# A nanobody against an XRE-family regulator from Pseudomonadaceae

The surface this nanobody covers runs along a helix near the target's N-terminus, reaches a second helical patch, and extends over a later helix and the loop after it. It mixes long polar and charged side chains with small hydrophobic ones. The target is a Pseudomonadaceae transcriptional regulator containing an XRE-family helix-turn-helix domain.

Target sequence: MDLKQAFGVALRQLRNKRNLSQEDFSDISSRTYMSSLERGLKSPTIDKIQQISDVLEIHPVSIMVATYLAGNPGTTIEALFERVESDLDVVDC

Starting nanobody (VHH): EVQLQASGGGLVQPGGSLRLSCAASGITVSSYIVSWYRQAPGKQREVVATILDDGFPVYQDSVEGRFTISRDMAKNTVYLQMNSLKPEDTAVYFCNAHVIFSSREAYWGQGTQVTVSS

Structure prediction before any mutation:
Amino acid sequence: MDLKQAFGVALRQLRNKRNLSQEDFSDISSRTYMSSLERGLKSPTIDKIQQISDVLEIHPVSIMVATYLAGNPGTTIEALFERVESDLDVVDC
Amino acid sequence: EVQLQASGGGLVQPGGSLRLSCAASGITVSSYIVSWYRQAPGKQREVVATILDDGFPVYQDSVEGRFTISRDMAKNTVYLQMNSLKPEDTAVYFCNAHVIFSSREAYWGQGTQVTVSS
Repeated sequence: MDLKQAFGVALRQLRNKRNLSQEDFSDISSRTYMSSLERGLKSPTIDKIQQISDVLEIHPVSIMVATYLAGNPGTTIEALFERVESDLDVVDC
Repeated sequence: EVQLQASGGGLVQPGGSLRLSCAASGITVSSYIVSWYRQAPGKQREVVATILDDGFPVYQDSVEGRFTISRDMAKNTVYLQMNSLKPEDTAVYFCNAHVIFSSREAYWGQGTQVTVSS
């Protein structure tokens, strides 16, 4: 699935695990916009990702990890973070 | 033992319809995210349609409006209704079941061939 679809899948999963409705995000986004995100029709800004993570009470990086895991079945959190650690070592200049 | 059995493929003319079935054993389909993938010769495997554990469907743009993913909880089976089939839909179709937050629960079925030609 593409990145927008993977984000939408991850967002819906995280929202459901928190027992939140799309209306529980009304202070930061319309119900229509939240629905569009979950359907994979919109790309959120970095600021929107932060606002969403605040409502979910998780770190914004956790949303992005869930997004990547949704798009790549069989990938592990451990393998993903091993790659992230390697990347950050290589580009620390 | 977890098994996903994909069936329902065949040869059909352009504009025709097929319904694929993914029958699961060893898991309950409503506890997983279930996807249909396809792979055409010489191409990478791609996701076509996904049904989330709450029943919410997601579609690849090229099939939205033509394909419908659904499930029958009593039969523990996920379906892909494929209408208005085109030659570019020709591929081996696979079902997959996974859980985003568990690194080890990803299962693949054997493929079923769909061929769309005149």

All structures and binding outcomes here are computational estimates, and none has been measured. Numbering is sequential along each chain and follows no antibody scheme. Replacements are always in the binder, and each trial modifies the template, meaning the best design so far.

## The CDR loops and their neighbours

Trial 1 changes Thr50 to Ile and Phe56 to Leu. In the template, Thr50 grazes target Met1, while Phe56 lies against target Arg12 and Arg39. After these replacements, the binder is predicted to show a large loss in affinity. No reliable pose emerges. Leucine may be a poor substitute for a flat ring beside arginines, though Ile50 could also be responsible.

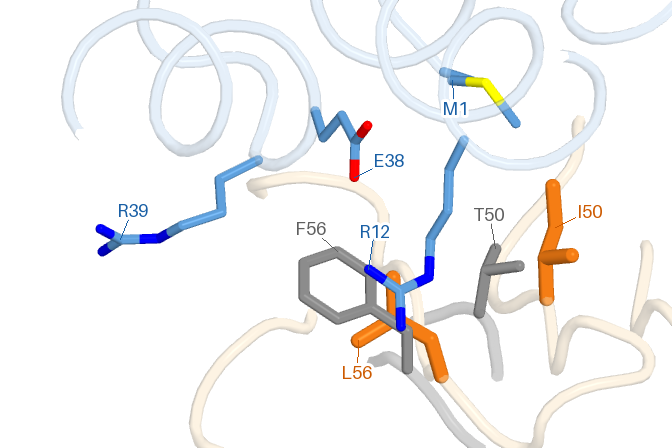
Phe56 to Leu and Thr50 to Ile, with old side chains gray, new ones orange, and target Met1, Arg12, Glu38 and Arg39 blue. Only one of the repeated predictions is pictured each time, with dashes for its possible hydrogen bonds; only those that persist from model to model count as bonds in the text.

Trial 2 examines Ser103 to Pro and Ala106 to Asn. Ser103 rests on target Thr76, and Ala106 has no steady partner. Predicted binding is essentially unaffected, and the template stays. Pro103 touches target Gly74 and Thr76, and Asn106 reaches target Pro73. Phe56 picks up target Glu38, but Ile100 and Phe101 lose target Ala66 and Leu14 respectively, so gains and losses may cancel.

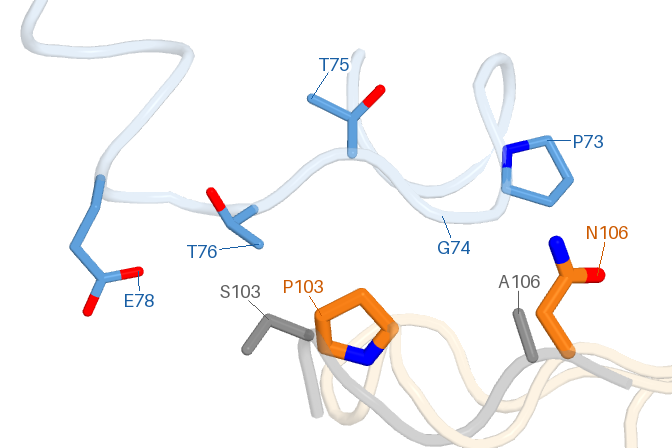
Ser103 to Pro and Ala106 to Asn beside target Pro73, Gly74, Thr75 and Thr76.

Trial 3 pairs Ile33 to Tyr with Tyr59 to Ser. Ile33 sits against target Gln13, and Tyr59 makes a backbone hydrogen bond with target Gln5. The computed effect on affinity is detrimental. Ser59 keeps that bond, while Tyr33 hydrogen-bonds to Gln13 and also meets target Val9. The larger ring may nudge CDR3, where Ile100 loses target Ala66 and Phe101 trades target Lys17 for Ala10 and Leu69.

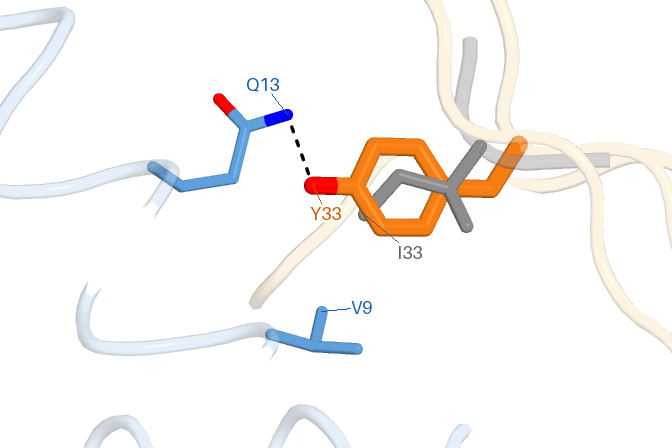
Ile33 to Tyr with target Val9 and Gln13.

Trial 4 introduces Val58 to Leu, Ser102 to Arg and Ala106 to Asn. Only Val58 has a steady contact beforehand, with target Gln5. According to the prediction, this variant binds better, and it becomes the template. Leu58 now lies against target Arg39, Asn106 packs against target Pro73 and hydrogen-bonds to its backbone, and Arg102 finds no partner. Longer side chains at both edges plausibly help, although Asn106 brought no net gain alongside Pro103.

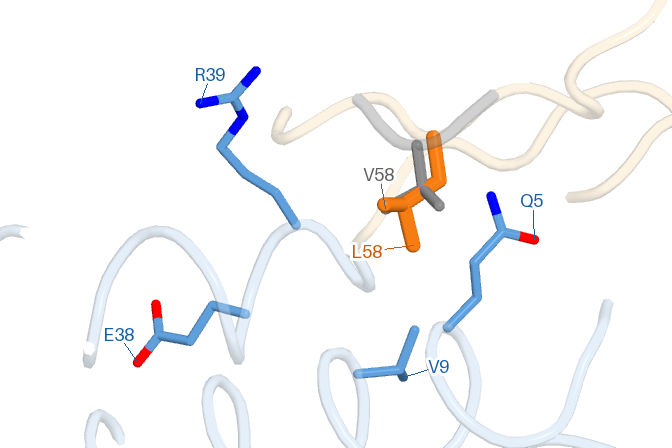
Val58 to Leu among target Gln5, Val9, Glu38 and Arg39.

## The target's first helix and Pro73

Trial 5 combines Asp54 to Trp, His98 to Val and Phe101 to Ile. Asp54 forms a salt bridge with target Arg12 and a hydrogen bond with target Asn16. His98 touches target Pro73, and Phe101 covers target Gln13, Leu14 and Lys17. Should the binder carry all three, its predicted affinity falls steeply. The complex has no dependable pose. A charge and two rings are removed together, so the cost cannot be apportioned.

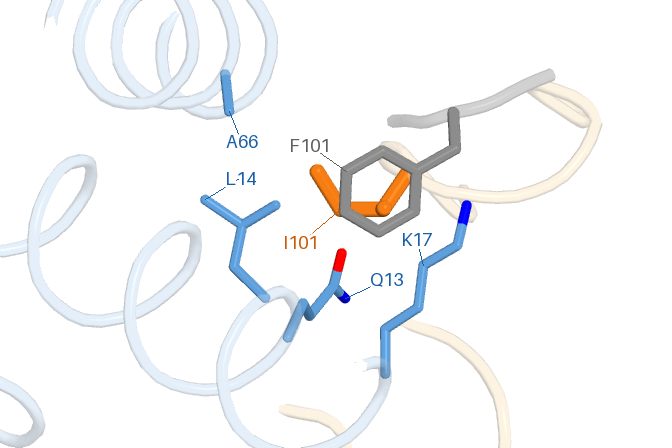
Phe101 to Ile beside target Gln13, Leu14, Lys17 and Ala66.

Trial 6 changes Asp54 to Ser and Asn96 to Ser. Asp54 holds target Arg12 and Asn16, whereas Asn96 only brushes target Pro73. The pair is expected to lower affinity greatly. Again the binder cannot be placed with confidence. Serine is short and neutral, making the loss of the salt bridge a likely contributor.

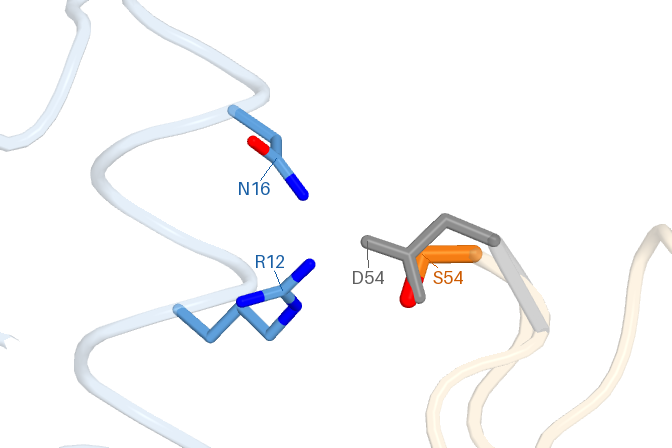
Asp54 to Ser, laid onto the earlier design's pose, with target Arg12 and Asn16.

Trial 7 makes Ile33 to Arg, at the contact with target Gln13, and Asn96 to Asp, at the fringe of target Pro73. Afterwards the modelled binder shows a severe loss in affinity. Its pose is uncertain. Both replacements bring charge near uncharged parts of the target, where shedding water may go uncompensated.

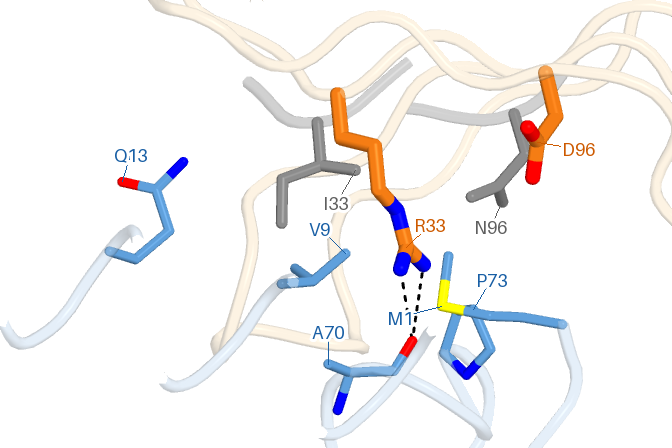
Ile33 to Arg and Asn96 to Asp with target Val9, Gln13, Ala70 and Pro73.

## The flanks and centre of the site

Trial 8 examines Leu58 to Thr and Asn106 to Ala, at the contacts with target Arg39 and Pro73 respectively. Predicted binding is diminished. Thr58 only skims target Val9 and Glu38, and Ala106 has no lasting contact. Binder Tyr37 reaches Pro73, but binder Asp61 approaches the like charge of target Asp2. The result suggests that at least one of Leu58 and Asn106 contributes to the gain in trial 4.

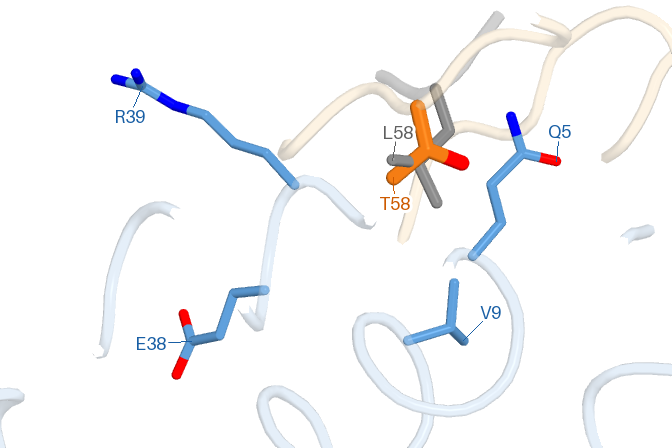
Leu58 to Thr among target Gln5, Val9, Glu38 and Arg39.

Trial 9 pairs Phe56 to Asp with Ile100 to Leu. Phe56 leans on target Arg12 and Arg39, while Ile100 nestles among target Gln13, Ala66, Leu69 and Ala70. The computed effect on affinity is strongly detrimental. No convincing pose remains. Aspartate might seem suited to arginines, but it gives up the ring's broad surface, and leucine's different branching may fit poorly between the helices.

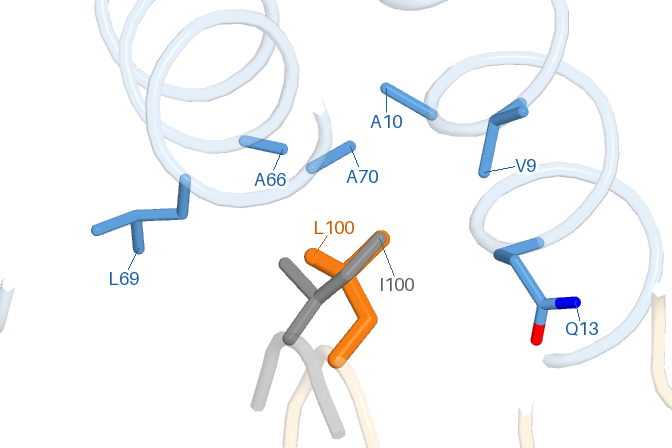
Ile100 to Leu surrounded by target Val9, Ala10, Gln13, Ala66, Leu69 and Ala70.

Trial 10 changes Tyr59 to Asn and Asn106 to Arg. The old residues hydrogen-bond to target Gln5 and the backbone of target Pro73 respectively. The prediction has this variant binding far worse than the template. Asn59 preserves the backbone bond, and Arg106 leaves Pro73 for the backbone of target Thr75. Binder Thr50 and Gln60 gain contacts with target Met1 and Gln5. Arginine may overshoot Pro73, but these contacts hardly explain so large a drop.

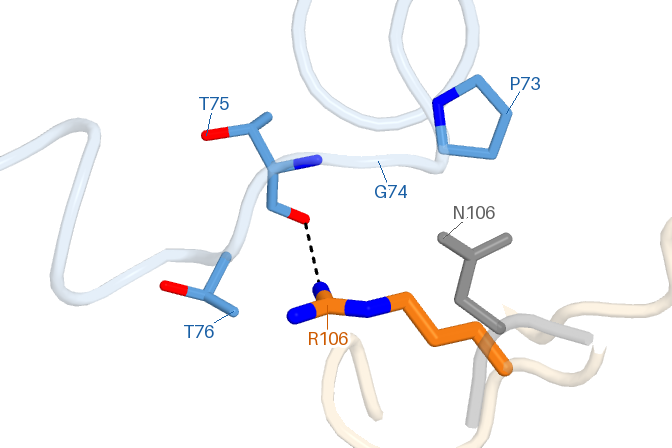
Asn106 to Arg along target Pro73, Gly74, Thr75 and Thr76.

## CDR2 and CDR3 in and around the contact surface

Trial 11 introduces Gly55 to Asp and Pro57 to Val, on either side of Phe56. Neither old residue touches the target consistently. With both in place, predicted affinity rises, and the variant becomes the template. The new side chains also lack steady contacts, but Phe56 adds target Glu38. Exchanging glycine and proline alters backbone preferences, which may seat the ring better.

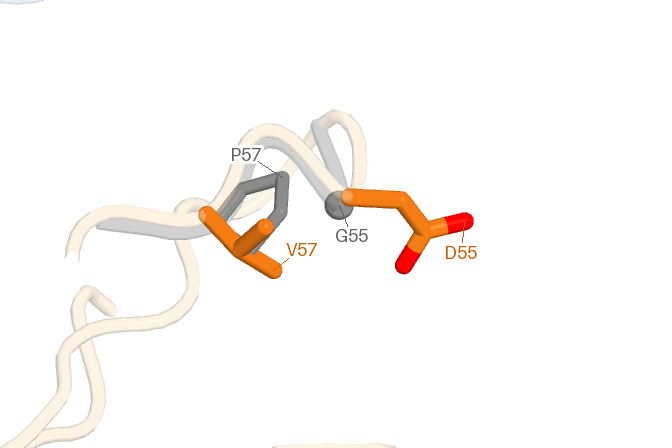
Gly55 to Asp and Pro57 to Val, with no target residue close enough to draw.

Trial 12 combines Leu52 to Tyr with Asp54 to Lys. Leu52 lies on target Val9 and Arg12, and Asp54 engages target Arg12 and Asn16. These replacements are expected to lower affinity sharply. The model settles on no trustworthy pose. Lysine would put a positive charge beside Arg12, and tyrosine may crowd the helix.

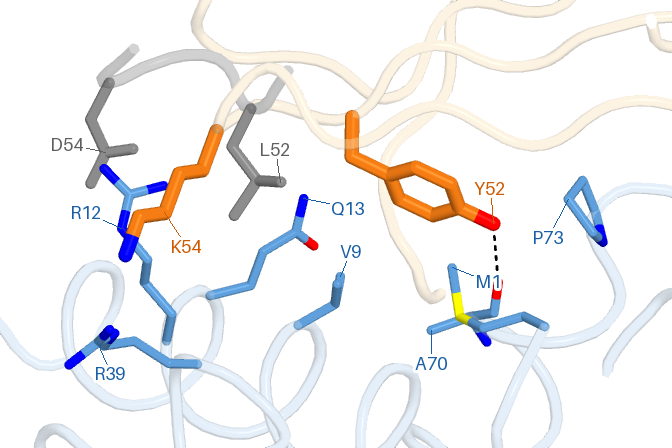
Leu52 to Tyr and Asp54 to Lys with target residues including Val9, Arg12 and Gln13.

Trial 13 makes Val99 to Ser and Ser103 to Gly, at CDR3 positions with no steady contact in this template. After the change, the binder shows a predicted gain in affinity, and both replacements are carried forward. Neither new residue engages the target. His98 gains a hydrogen bond to the backbone of target Ala70, while Phe101 loses target Leu14. The smaller residues may let the loop settle closer to the later helix.

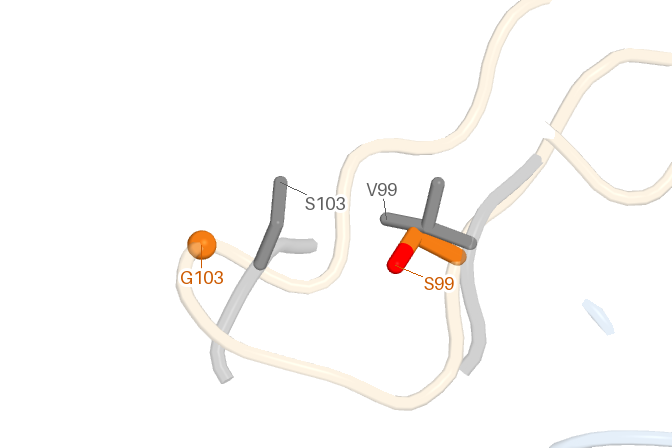
Val99 to Ser and Ser103 to Gly, with no target residue near enough to show.

Trial 14 examines Asp54 to Asn and His98 to Tyr. Asp54 pairs with target Arg12 and Asn16, while His98 hydrogen-bonds to the backbone of target Leu69 and Ala70 and touches target Pro73. Modelled binding is diminished. Asn54 has no steady contact, and Tyr98 keeps Leu69 and Pro73 but loses the Ala70 bond. Binder Asp53 gives up target Gln13 to form a salt bridge with Arg12. That rescue may explain why this loss is milder than in the other trials at position 54.

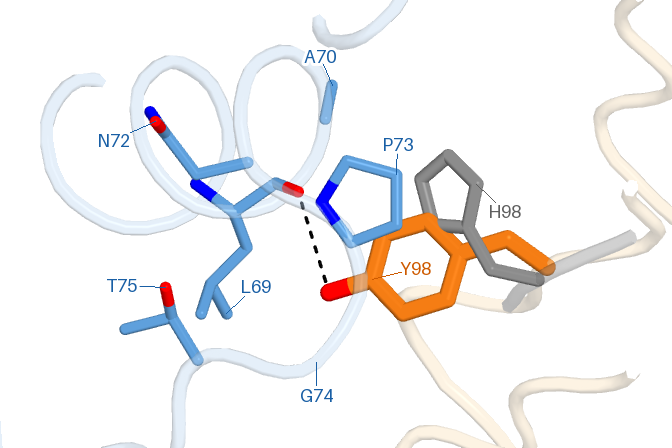
His98 to Tyr beside target Leu69, Ala70, Asn72 and Pro73.

## Around target Val9, Arg12 and Arg39

Trial 15 pairs Leu52 to Tyr with Arg104 to Tyr. Leu52 covers target Val9 and Arg12, and Arg104 rests on target Ile77. The predicted effect on affinity is heavily detrimental. The pose is unresolved even with Asp54 intact. Both variants containing Tyr52 behave this way, suggesting limited room there, although neither isolates it.

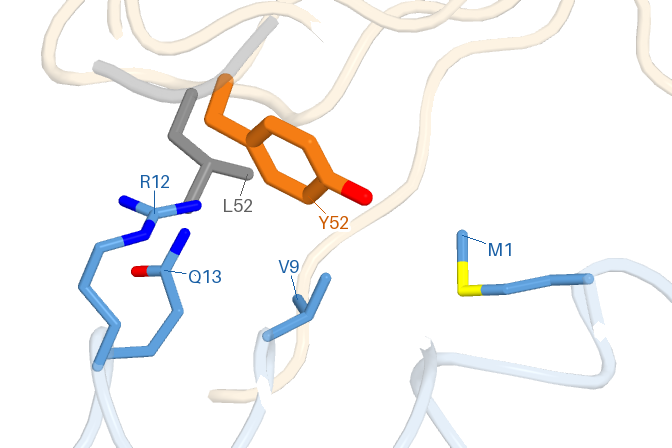
Leu52 to Tyr with target Met1, Val9, Arg12 and Gln13.

Trial 16 changes Ile33 to Tyr and Tyr59 to Trp. Ile33 now touches target Val9 and Gln13, and Tyr59 retains its backbone bond with target Gln5. According to the prediction, the variant binds much worse. Trp59 keeps that bond, and binder Trp108 reaches target Pro73. Tyr33 extends to target Ala70 and hydrogen-bonds to its backbone, while His98 loses its own bond there. As in trial 3, the tyrosine may gain contacts at CDR3's expense.

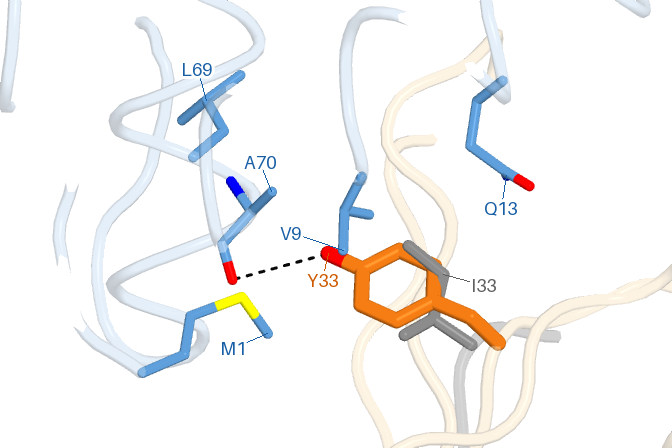
Ile33 to Tyr among target Val9, Gln13, Leu69 and Ala70.

Trial 17 combines Phe56 to Tyr, Leu58 to Lys and His98 to Met. Phe56 spans target Arg12, Glu38 and Arg39, Leu58 touches Arg39, and His98 engages target Leu69, Ala70 and Pro73. Should the binder carry these, its computed affinity falls a long way. Tyr56 retains only Arg12. Lys58 hydrogen-bonds to target Gln5 and the backbone of Glu38 and Arg39, while Tyr59 loses its Gln5 bond. Met98 packs against Leu69 and Ala70 without hydrogen bonds. The lysine's new bonds apparently cannot offset these losses.

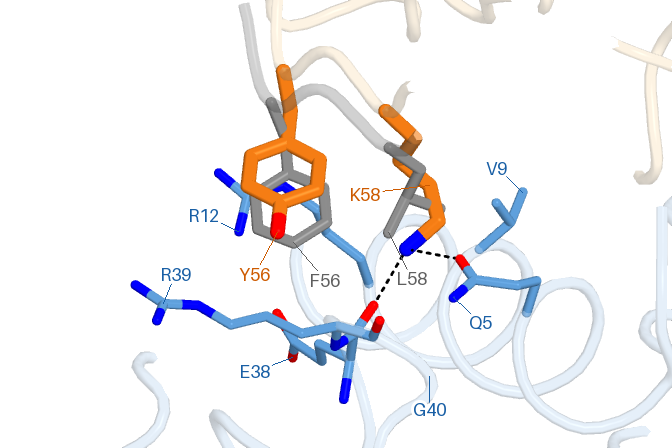
Leu58 to Lys and Phe56 to Tyr with target Gln5, Val9, Arg12, Glu38 and Arg39.

Trial 18 makes Phe56 to Tyr and Tyr59 to Phe. Phe56 contacts target Arg12, Glu38 and Arg39, and Tyr59 bonds through its backbone to target Gln5. The exchange is expected to lower affinity. Phe59 keeps the bond, but Tyr56 loses Glu38, Leu52 loses Arg12, and Leu58 loses Arg39. The added hydroxyl at position 56 may loosen CDR2's packing.

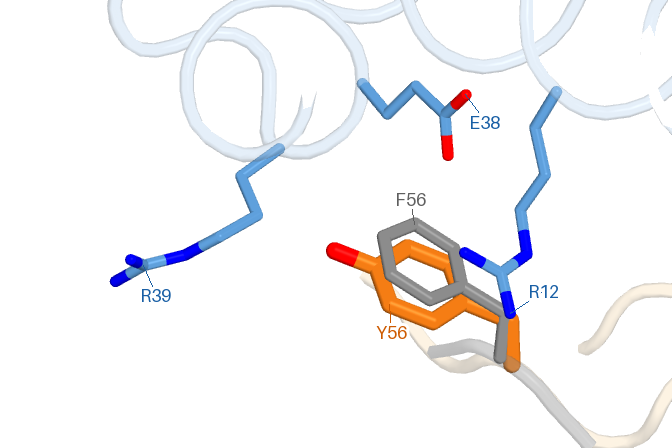
Phe56 to Tyr beside target Arg12, Glu38 and Arg39.

## The assembled interface

The best design comes from trial 13 and carries Asp55, Val57, Leu58, Ser99, Arg102, Gly103 and Asn106. It is predicted to bind far better than the starting nanobody, with a confidently modelled interface.

Final sequence: EVQLQASGGGLVQPGGSLRLSCAASGITVSSYIVSWYRQAPGKQREVVATILDDDFVLYQDSVEGRFTISRDMAKNTVYLQMNSLKPEDTAVYFCNAHSIFRGRENYWGQGTQVTVSS

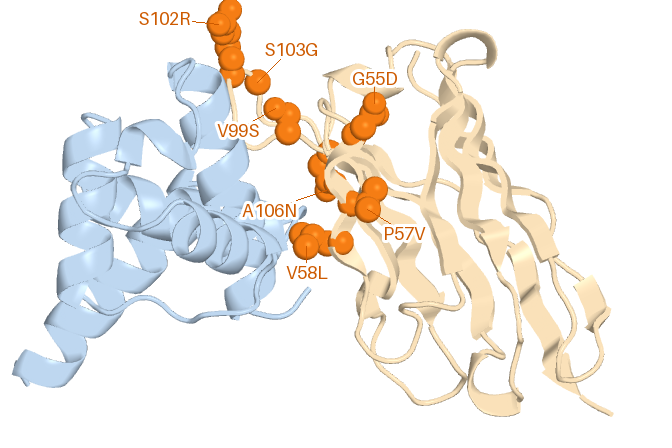
The final complex, with the target pale blue, the binder pale orange, and side chains that differ from the start as orange spheres.

## What this target wants

Every trial changes several residues, so individual preferences remain inferences. On the target's first helix, the predictions favor an acidic residue at binder position 54, facing Arg12 and Asn16, and aliphatic side chains at 33 and 52, against Val9. Binder Asp53, Ile100 and Phe101 gather around target Gln13. Toward target Glu38 and Arg39, they favor phenylalanine at 56 and leucine at 58.

At the later helix and its loop, the predictions favor His98 for hydrogen bonds to the target backbone, Ile100 for packing against target Leu69 and Ala70, and Asn106 beside target Pro73. Binder Tyr59 is worth keeping too: its backbone bond survives replacement, yet every variant altering it is predicted to bind worse.

The predictions argue against removing or reversing the charge at 54, placing tyrosine at 33, 52 or 56, and adding charge at 33 or 96. Extra contacts are a poor guide when they displace existing ones. The modelled gains come from extending the edges and adjusting loop residues that make no steady contact, while leaving the central side chains in place.